# Side-chain swaps in a nanobody against a Synechococcus protein

The target is a putative transcriptional regulator from Synechococcus.

Target sequence: MKLDDLVTFKMLRQKVGISQERLGELLGVTRQTVSEWENGKSMPTLNPVEMQRLCQILNCTLPELVEALENIKRIHRQ

Starting nanobody, numbered sequentially along the chain: QVQLVEYGGGSVQAGGYLRLSCVASGSISSINLMGWYRQAPGKERELVASIIGDIPLNYADSVKGRFTISRDNAKNTVYLQMNSLKPEDTAVYYCAALEKGAYGYKYWGQGTQVTVSS

A model of the two together, with the target as the first chain:
Amino acid sequence: MKLDDLVTFKMLRQKVGISQERLGELLGVTRQTVSEWENGKSMPTLNPVEMQRLCQILNCTLPELVEALENIKRIHRQ
Amino acid sequence: QVQLVEYGGGSVQAGGYLRLSCVASGSISSINLMGWYRQAPGKERELVASIIGDIPLNYADSVKGRFTISRDNAKNTVYLQMNSLKPEDTAVYYCAALEKGAYGYKYWGQGTQVTVSS
């Protein structure tokens, strides 16, 4: 799979048409925290209930979410 | 296969209200994300509001405080309550749906005309 075919956390958010601010609002985190997840500066550390809610909001499965979060590391690898 | 049918369009005076309905049928068990889009003449189709499960996800800035999206899962129906209508809300309104886990593909209705006269 080519690097430009990788699905990222940002793409999952954009697919459902939700802003960083609105996603943060639904999860009880700041817009900046969501931005840090998207840029690979931090990883979501949500409990299982919150993680299930995140997957529901992003219209994805947990494996898809995990892959999307790992893909930013592959893109940023040095 | 999923079919979406929009109801409730029509003509109203500015300041009026309308309620749109979108009824989903067919292979709907995997449908989770639904929404309303609109397209005015000469403009690109834009998101108006979206809902996943019973959680409203987003509203366009131009409709916040005036429009409300809601869902009746028992009837497989999504609603758009449109209050304080303005001439700039004039457009064809489309219902859209995306399967759970899907990326890139959406089902679309045929659209319903909303016309707001000043």
């Amino acid at each position: 799979m080519k690097l430009d075919d990788l699905v990222t956390f940002k793409m999952l958010r954009q697919k459902v048409g939700i802003s960083q601010e609105r996603l943060g609002e639904l999860l009880g985190v700041t817009r900046q925290t969501v931005s840090e997840w998207e840029n690979g500066k931090s990883m979501p550390t949500l409990n299982p209930v919150e993680m299930q809610r995140l997957c529901q909001i992003l219209n994805c499965t947990l494996p898809e979410l995990v892959e999307a979060l790992e893909n930013i590391k592959r893109i940023h690898r040095q | 296969q999923v079919q979406l049918v929009e109801y409730g369009g029509g003509s109203v005076q500015a300041g009026g209200y309308l309620r749109l309905s979108c009824v989903a049928s067919g292979s709907i068990s995997s449908i989770n994300l639904m929404g309303w889009y609109r397209q005015a003449p000469g403009k690109e189709r834009e998101l108006v509001a979206s809902i996943i499960g019973d959680i409203p996800l987003n509203y366009a800035d131009s409709v916040k405080g005036r429009f409300t999206i809601s869902r009746d899962n028992a009837k497989n129906t999504v609603y758009l309550q449109m209050n304080s209508l303005k001439p700039e809300d004039t457009a064809v309104y489309y219902c859209a749906a995306l399967e759970k886990g899907a990326y890139g593909y959406k089902y679309w209705g045929q659209g319903t005309q909303v016309t707001v006269s000043s």

All structures and binding outcomes here are computed predictions, not measurements.

## Mutant 1: L33I + G53R + N58Y

The nanobody's Leu33, in CDR1, rests on target Val16. In CDR2, Gly53 grazes target Gln56, and Asn58 hydrogen-bonds to the backbone of target Gly17.

The mutant ranks lower, so the starting design remains the running best. No reliable binding mode emerges. Arginine and tyrosine add bulk that may crowd CDR2, but no single swap can be blamed.

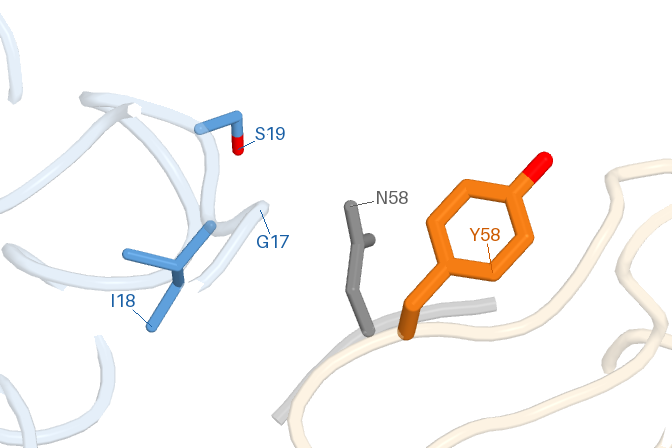
N58Y, with the old side chain in gray, the new one in orange, and target Gly17, Ile18 and Ser19 in blue. Each close-up shows one of several predicted models, with close polar atoms joined by dashes; the discussion ignores those that don't recur across predictions.

## Mutant 2: P56I + L57H + K106R

Pro56 and Leu57 of CDR2 both hydrogen-bond to target Arg22 through their backbones, and the leucine also lies against target Val16 and Ile18. Lys106, in CDR3, has no consistent partner.

Predicted binding is improved, and all three swaps enter the running best. The new Ile56 trades its hydrogen bond for packing against target Leu26 and Ile57, while His57 keeps its bond but loses the packing. Arg106 now bonds to the backbone of target Lys15, plausibly thanks to its longer reach. Elsewhere, binder Leu47, Asn58 and Ala102 settle against target Gly17, Ile18 and Glu64 respectively, and binder Ile52 leaves target Asn59. This mutant alone cannot tell us which swap matters.

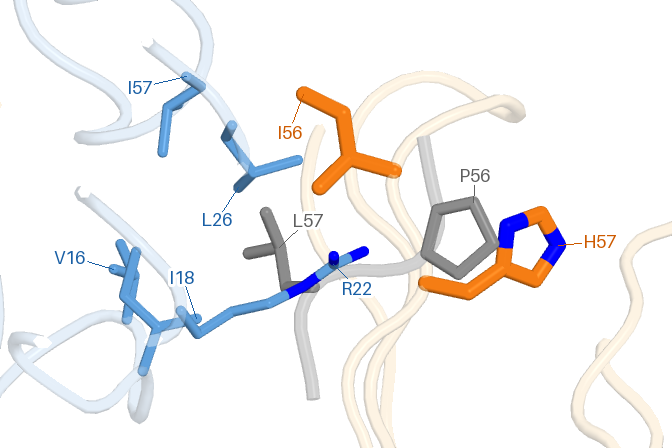
L57H and P56I beside target Val16, Ile18, Arg22, Leu26 and Ile57.

## Mutant 3: N58F

In the running best, Asn58 touches target Ile18 and hydrogen-bonds to target Arg22.

Phenylalanine leaves predicted binding essentially unchanged and is not kept. The ring only brushes target Gly17, and both earlier contacts disappear, which suggests that they contribute little in this background.

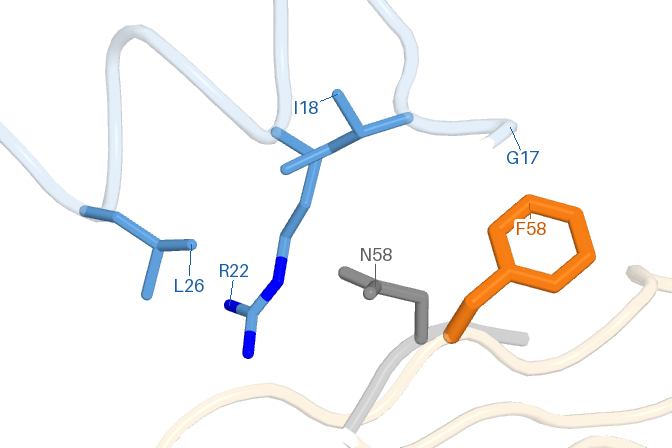
N58F with target Gly17, Ile18, Arg22 and Leu26.

## Mutant 4: L33F + H57D + L98Q

Binder Leu33 sits on target Val16, the backbone of His57 bonds to target Arg22, and Leu98 of CDR3 leans on target Lys15.

Together the swaps are expected to hurt, and they are dropped. The nanobody can no longer be placed with confidence. Phenylalanine may be too large for its spot, glutamine may suit the lysine's hydrocarbon stem poorly, or aspartate may be costly to desolvate.

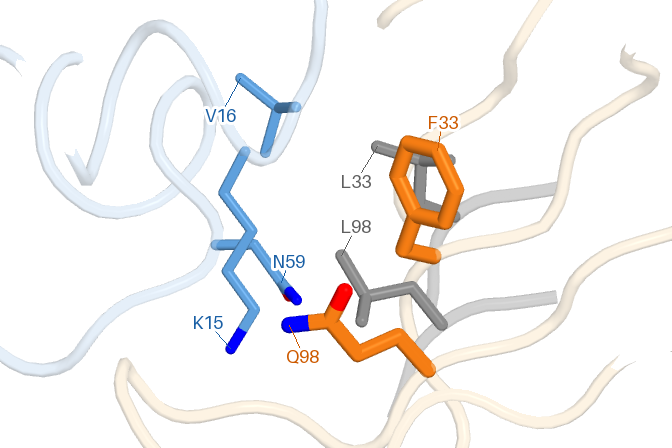
L98Q and L33F near target Lys15, Val16 and Asn59.

## Mutant 5: G101V

Gly101 in CDR3 makes a backbone-to-backbone hydrogen bond with target Asn59, a loop residue.

Valine brings a large predicted loss, so glycine stays. There is no dependable complex to inspect. The original bond draws the two main chains close, and a branched side chain probably either obstructs that approach or disfavors the loop shape it needs.

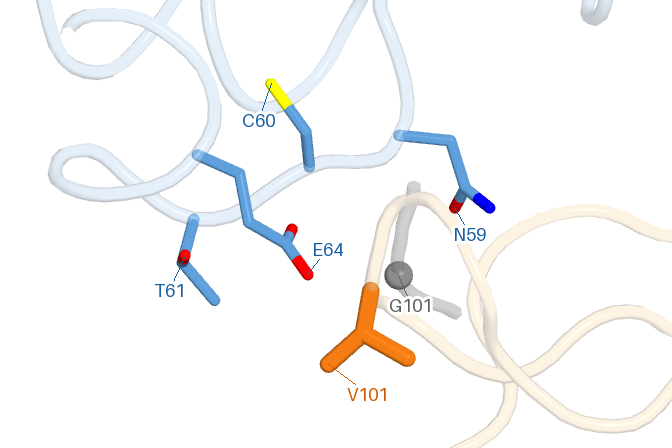
G101V alongside target Asn59, Cys60, Thr61 and Glu64.

## Mutant 6: I52V

Ile52 of CDR2 makes only glancing contact with target Val16, Gln56 and Ile57.

The mutant ranks about level with the running best, which keeps isoleucine. Val52 packs against target Gln56, and its neighbors readjust: binder Ile55 meets target Leu26, His57 meets target Val16, and the Ile56 backbone bonds to target Arg22. Meanwhile, binder Ile56 and Asn58 lose their packing. These gains and losses seem to cancel.

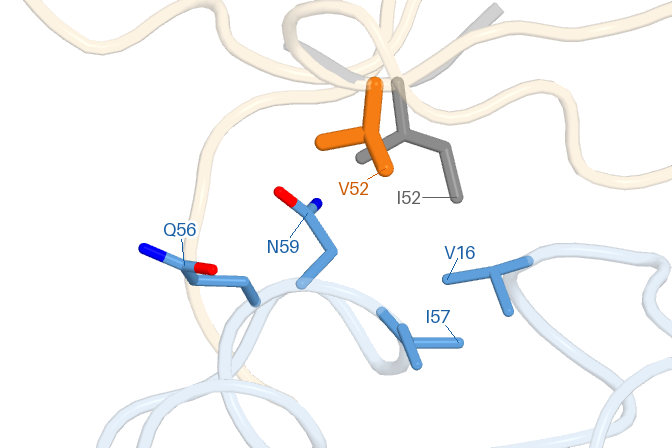
I52V among target Val16, Gln56, Ile57 and Asn59.

## Mutant 7: G104S

Gly104 in CDR3 uses its backbone to hydrogen-bond to target Lys15.

Serine is expected neither to help nor to hurt, and it is not adopted. The same bond persists, so this position apparently has room for a small side chain but gains nothing from this one.

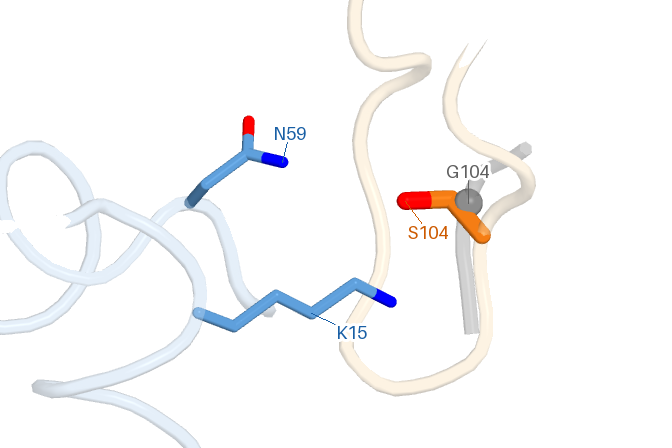
G104S with target Lys15 and Asn59.

## Mutant 8: I56L + L98V + A102T

Binder Ile56 lies against target Leu26 and Ile57, and Leu98 against target Lys15. Ala102, in CDR3, touches target Glu64 and makes backbone hydrogen bonds to both that residue and target Lys15.

This set is predicted to weaken binding sharply and is discarded. No convincing docked arrangement remains. Each swap changes the branching next to the backbone, which could upset a close fit even though the chemistry changes little. Their separate effects are unknown.

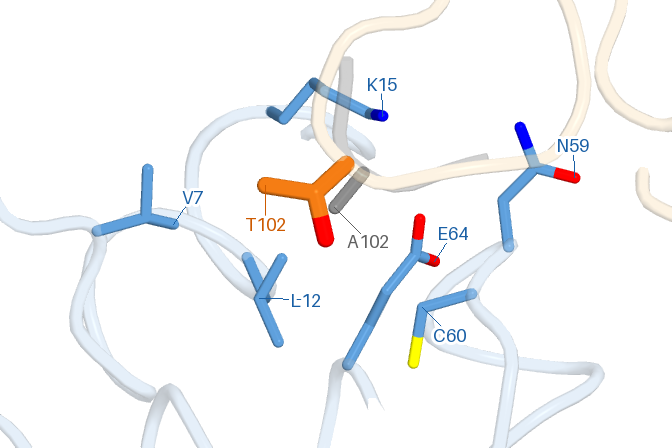
A102T with target Val7, Leu12, Lys15, Asn59, Cys60 and Glu64.

## Mutant 9: K100M + Y103P + G104D

All three swaps fall in CDR3, where Lys100 skims target Asn59, Tyr103 rests on target Val7, and the Gly104 backbone bonds to target Lys15.

Predicted binding is reduced, and the running best stands. The placement is too uncertain to read contacts from. Proline removes an aromatic surface and restricts the backbone, while the other swaps make the loop more negative; either effect could contribute.

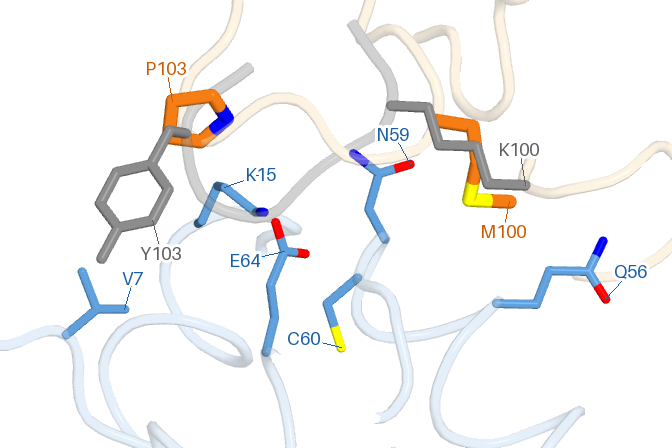
K100M and Y103P near target Val7, Lys15, Gln56, Asn59, Cys60 and Glu64.

## Mutant 10: K100I + G101A + R106K

Binder Lys100 lightly touches target Asn59, Gly101 pairs with that residue's backbone, and Arg106 bonds to the backbone of target Lys15.

The result is a predicted loss, and nothing is carried forward. The complex is again poorly defined. Given the valine result, even a methyl group at binder position 101 is suspect, although giving up the arginine or introducing isoleucine may also matter.

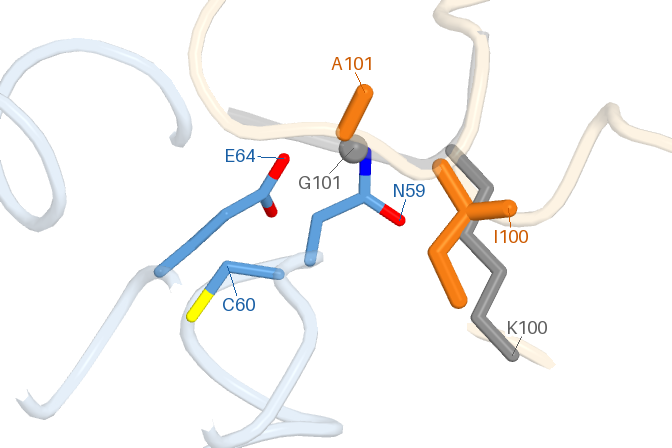
G101A and K100I beside target Asn59, Cys60 and Glu64.

## Mutant 11: G101P

Here the only change is at binder Gly101, the main-chain partner of target Asn59.

Proline ranks far lower and is set aside, with no trustworthy binding mode. It lacks an amide hydrogen and locks the backbone into a narrow range of angles. Taken with valine, this suggests that the site depends on glycine's small size or conformational freedom.

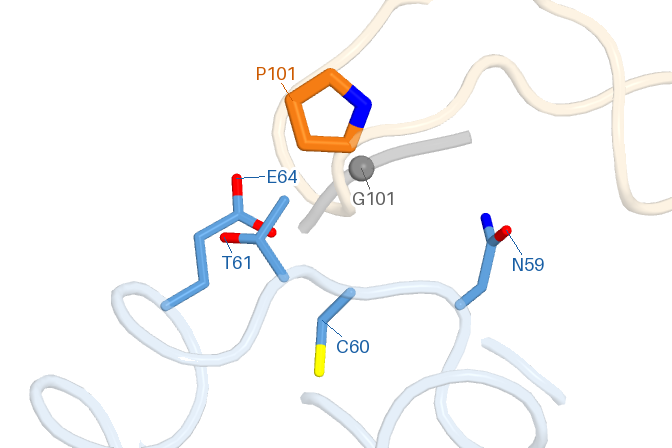
G101P with target Asn59, Cys60, Thr61 and Glu64.

## Mutant 12: H57L

This swap restores the starting residue at CDR2 position 57, where histidine contributes only a backbone hydrogen bond to target Arg22.

Leucine is predicted to strengthen binding and joins the running best. It packs against target Val16 and Ile18, aliphatic residues that probably suit it better than they suit a polar imidazole. Binder Ile56 takes over the backbone bond to target Arg22 and gives up its packing, while Ile55 covers target Leu26. Binder Ile52 regains target Asn59, and Asn58 leaves target Ile18. In hindsight, the gain in mutant 2 likely comes from P56I, K106R or both.

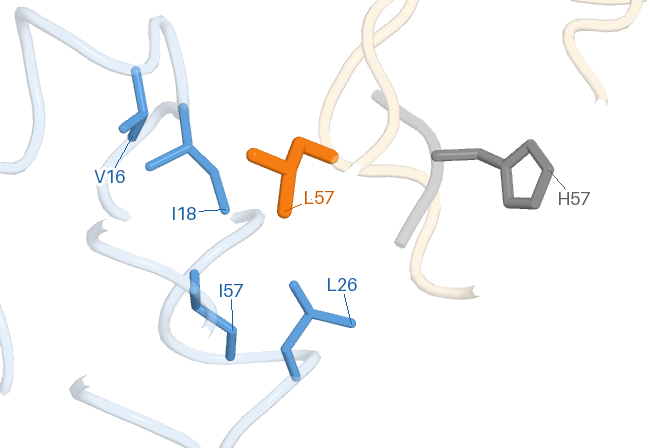
H57L with target Val16, Ile18, Leu26 and Ile57.

## Mutant 13: E99Q

Glu99 of CDR3 hydrogen-bonds through its backbone to target Asn59.

Removing the charge makes no appreciable difference to the ranking, and glutamate is retained. Glutamine forms the same bond, consistent with the main chain doing the work here.

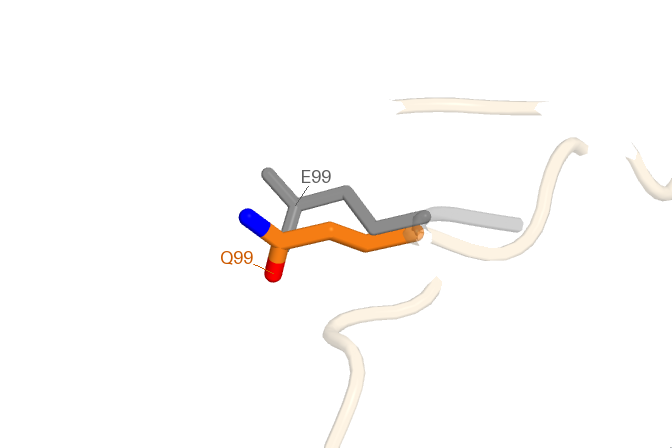
E99Q, with no target residue near enough to be drawn.

## Mutant 14: A102P

Binder Ala102 sits against target Glu64, with backbone hydrogen bonds to target Lys15 and Glu64.

The swap gives a predicted gain and is taken into the running best. Pro102 lacks those hydrogen bonds but packs against target Val7 as well as Glu64. Binder Lys100 now lies along target Asn59 and Cys60, and Ile52 reaches target Ile57. Three other contacts lapse: binder Asn32 with target Asn59, Leu47 with target Gly17, and Leu57 with target Val16. The ring's extra nonpolar surface, perhaps with a stiffening of CDR3 in its bound shape, may outweigh these losses.

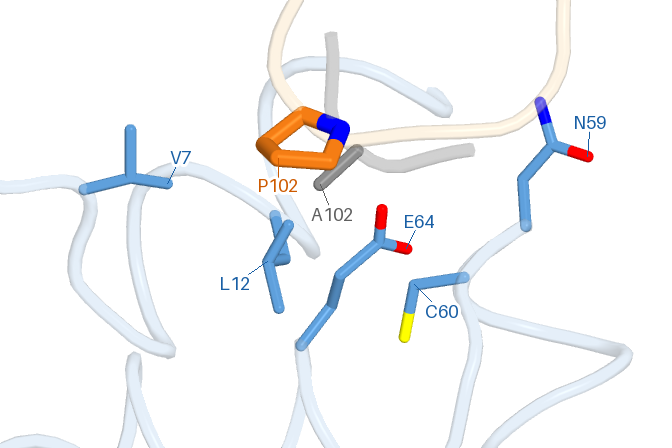
A102P among target Val7, Leu12, Asn59, Cys60 and Glu64.

## Mutant 15: L33E + N58D + L98P

Binder Leu33 and Leu98 cover target Val16 and Lys15 respectively, and Asn58 bonds to the backbone of target Gly17.

Predicted binding is greatly reduced, and the swaps are rejected. The nanobody docks differently, with Glu33 forming a salt bridge to target Arg22, Asp58 forming another to target Arg53, and Pro98 touching target Arg22. Losing both leucines plausibly undermines the original fit, and the new charge pairs do not appear to compensate.

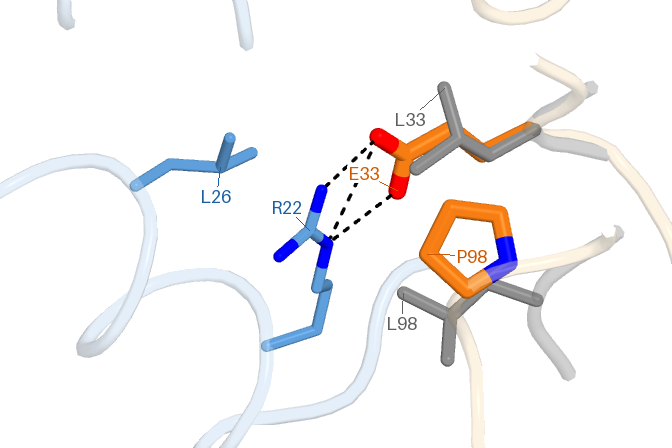
L33E and L98P near target Arg22 and Leu26, with the old binder superimposed on the new pose.

## Mutant 16: I56M + L57V + G104L

The backbones of binder Ile56 and Leu57 both bond to target Arg22, and that of Gly104 bonds to target Lys15.

This combination is expected to hurt badly, leaving the running best in place. No credible complex is predicted. Leucine may overfill position 104, where serine is tolerated, or the CDR2 swaps may shift the backbone away from the target's arginine.

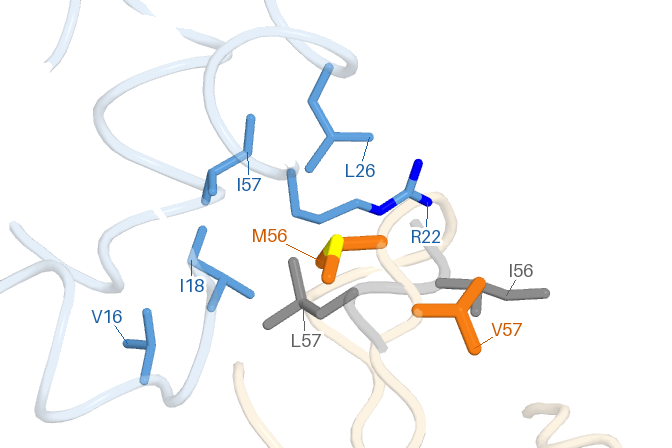
L57V and I56M beside target Val16, Ile18, Arg22, Leu26 and Ile57.

## The final design

The overall best is mutant 14, which differs from the start by P56I + A102P + K106R. It ranks far higher than the starting nanobody, and its interface is predicted with moderate confidence.

Final sequence: QVQLVEYGGGSVQAGGYLRLSCVASGSISSINLMGWYRQAPGKERELVASIIGDIILNYADSVKGRFTISRDNAKNTVYLQMNSLKPEDTAVYYCAALEKGPYGYRYWGQGTQVTVSS

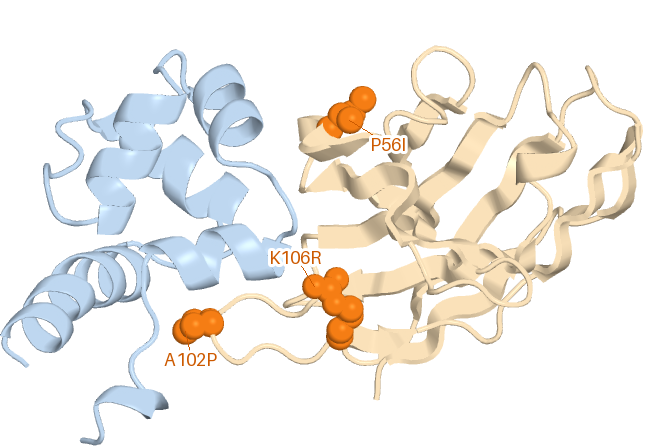
The whole final complex, with the target in pale blue, the binder in pale orange, and side chains that differ from the start as orange spheres.

## What this target wants

The predictions favor a CDR3 that binds largely through its main chain, with positions 99 and 101 bonding to target Asn59 and position 104 to target Lys15. Glycine is preferred at 101, glutamate and glutamine serve equally at 99, and glycine or serine fits at 104. Proline is favored at 102, against target Val7 and Glu64. The best design also has Tyr103 on target Val7 and Arg106 reaching the backbone of target Lys15, though neither is tested alone.

Around this loop, the predictions favor aliphatic side chains: binder Leu33 on target Val16, Leu98 on target Lys15, Ile52 on target Ile57 and Asn59, and Ile55 on target Leu26. The backbones of binder Ile56 and Leu57 hold target Arg22, and leucine outranks histidine at 57. Binder positions 52 and 58 look more forgiving, accepting valine and phenylalanine respectively.

The clearest swaps to avoid are valine and proline at binder position 101. Replacing Leu33 or Leu98, or putting a large or charged residue at 104, also accompanies predicted losses, although that evidence comes only from combined swaps.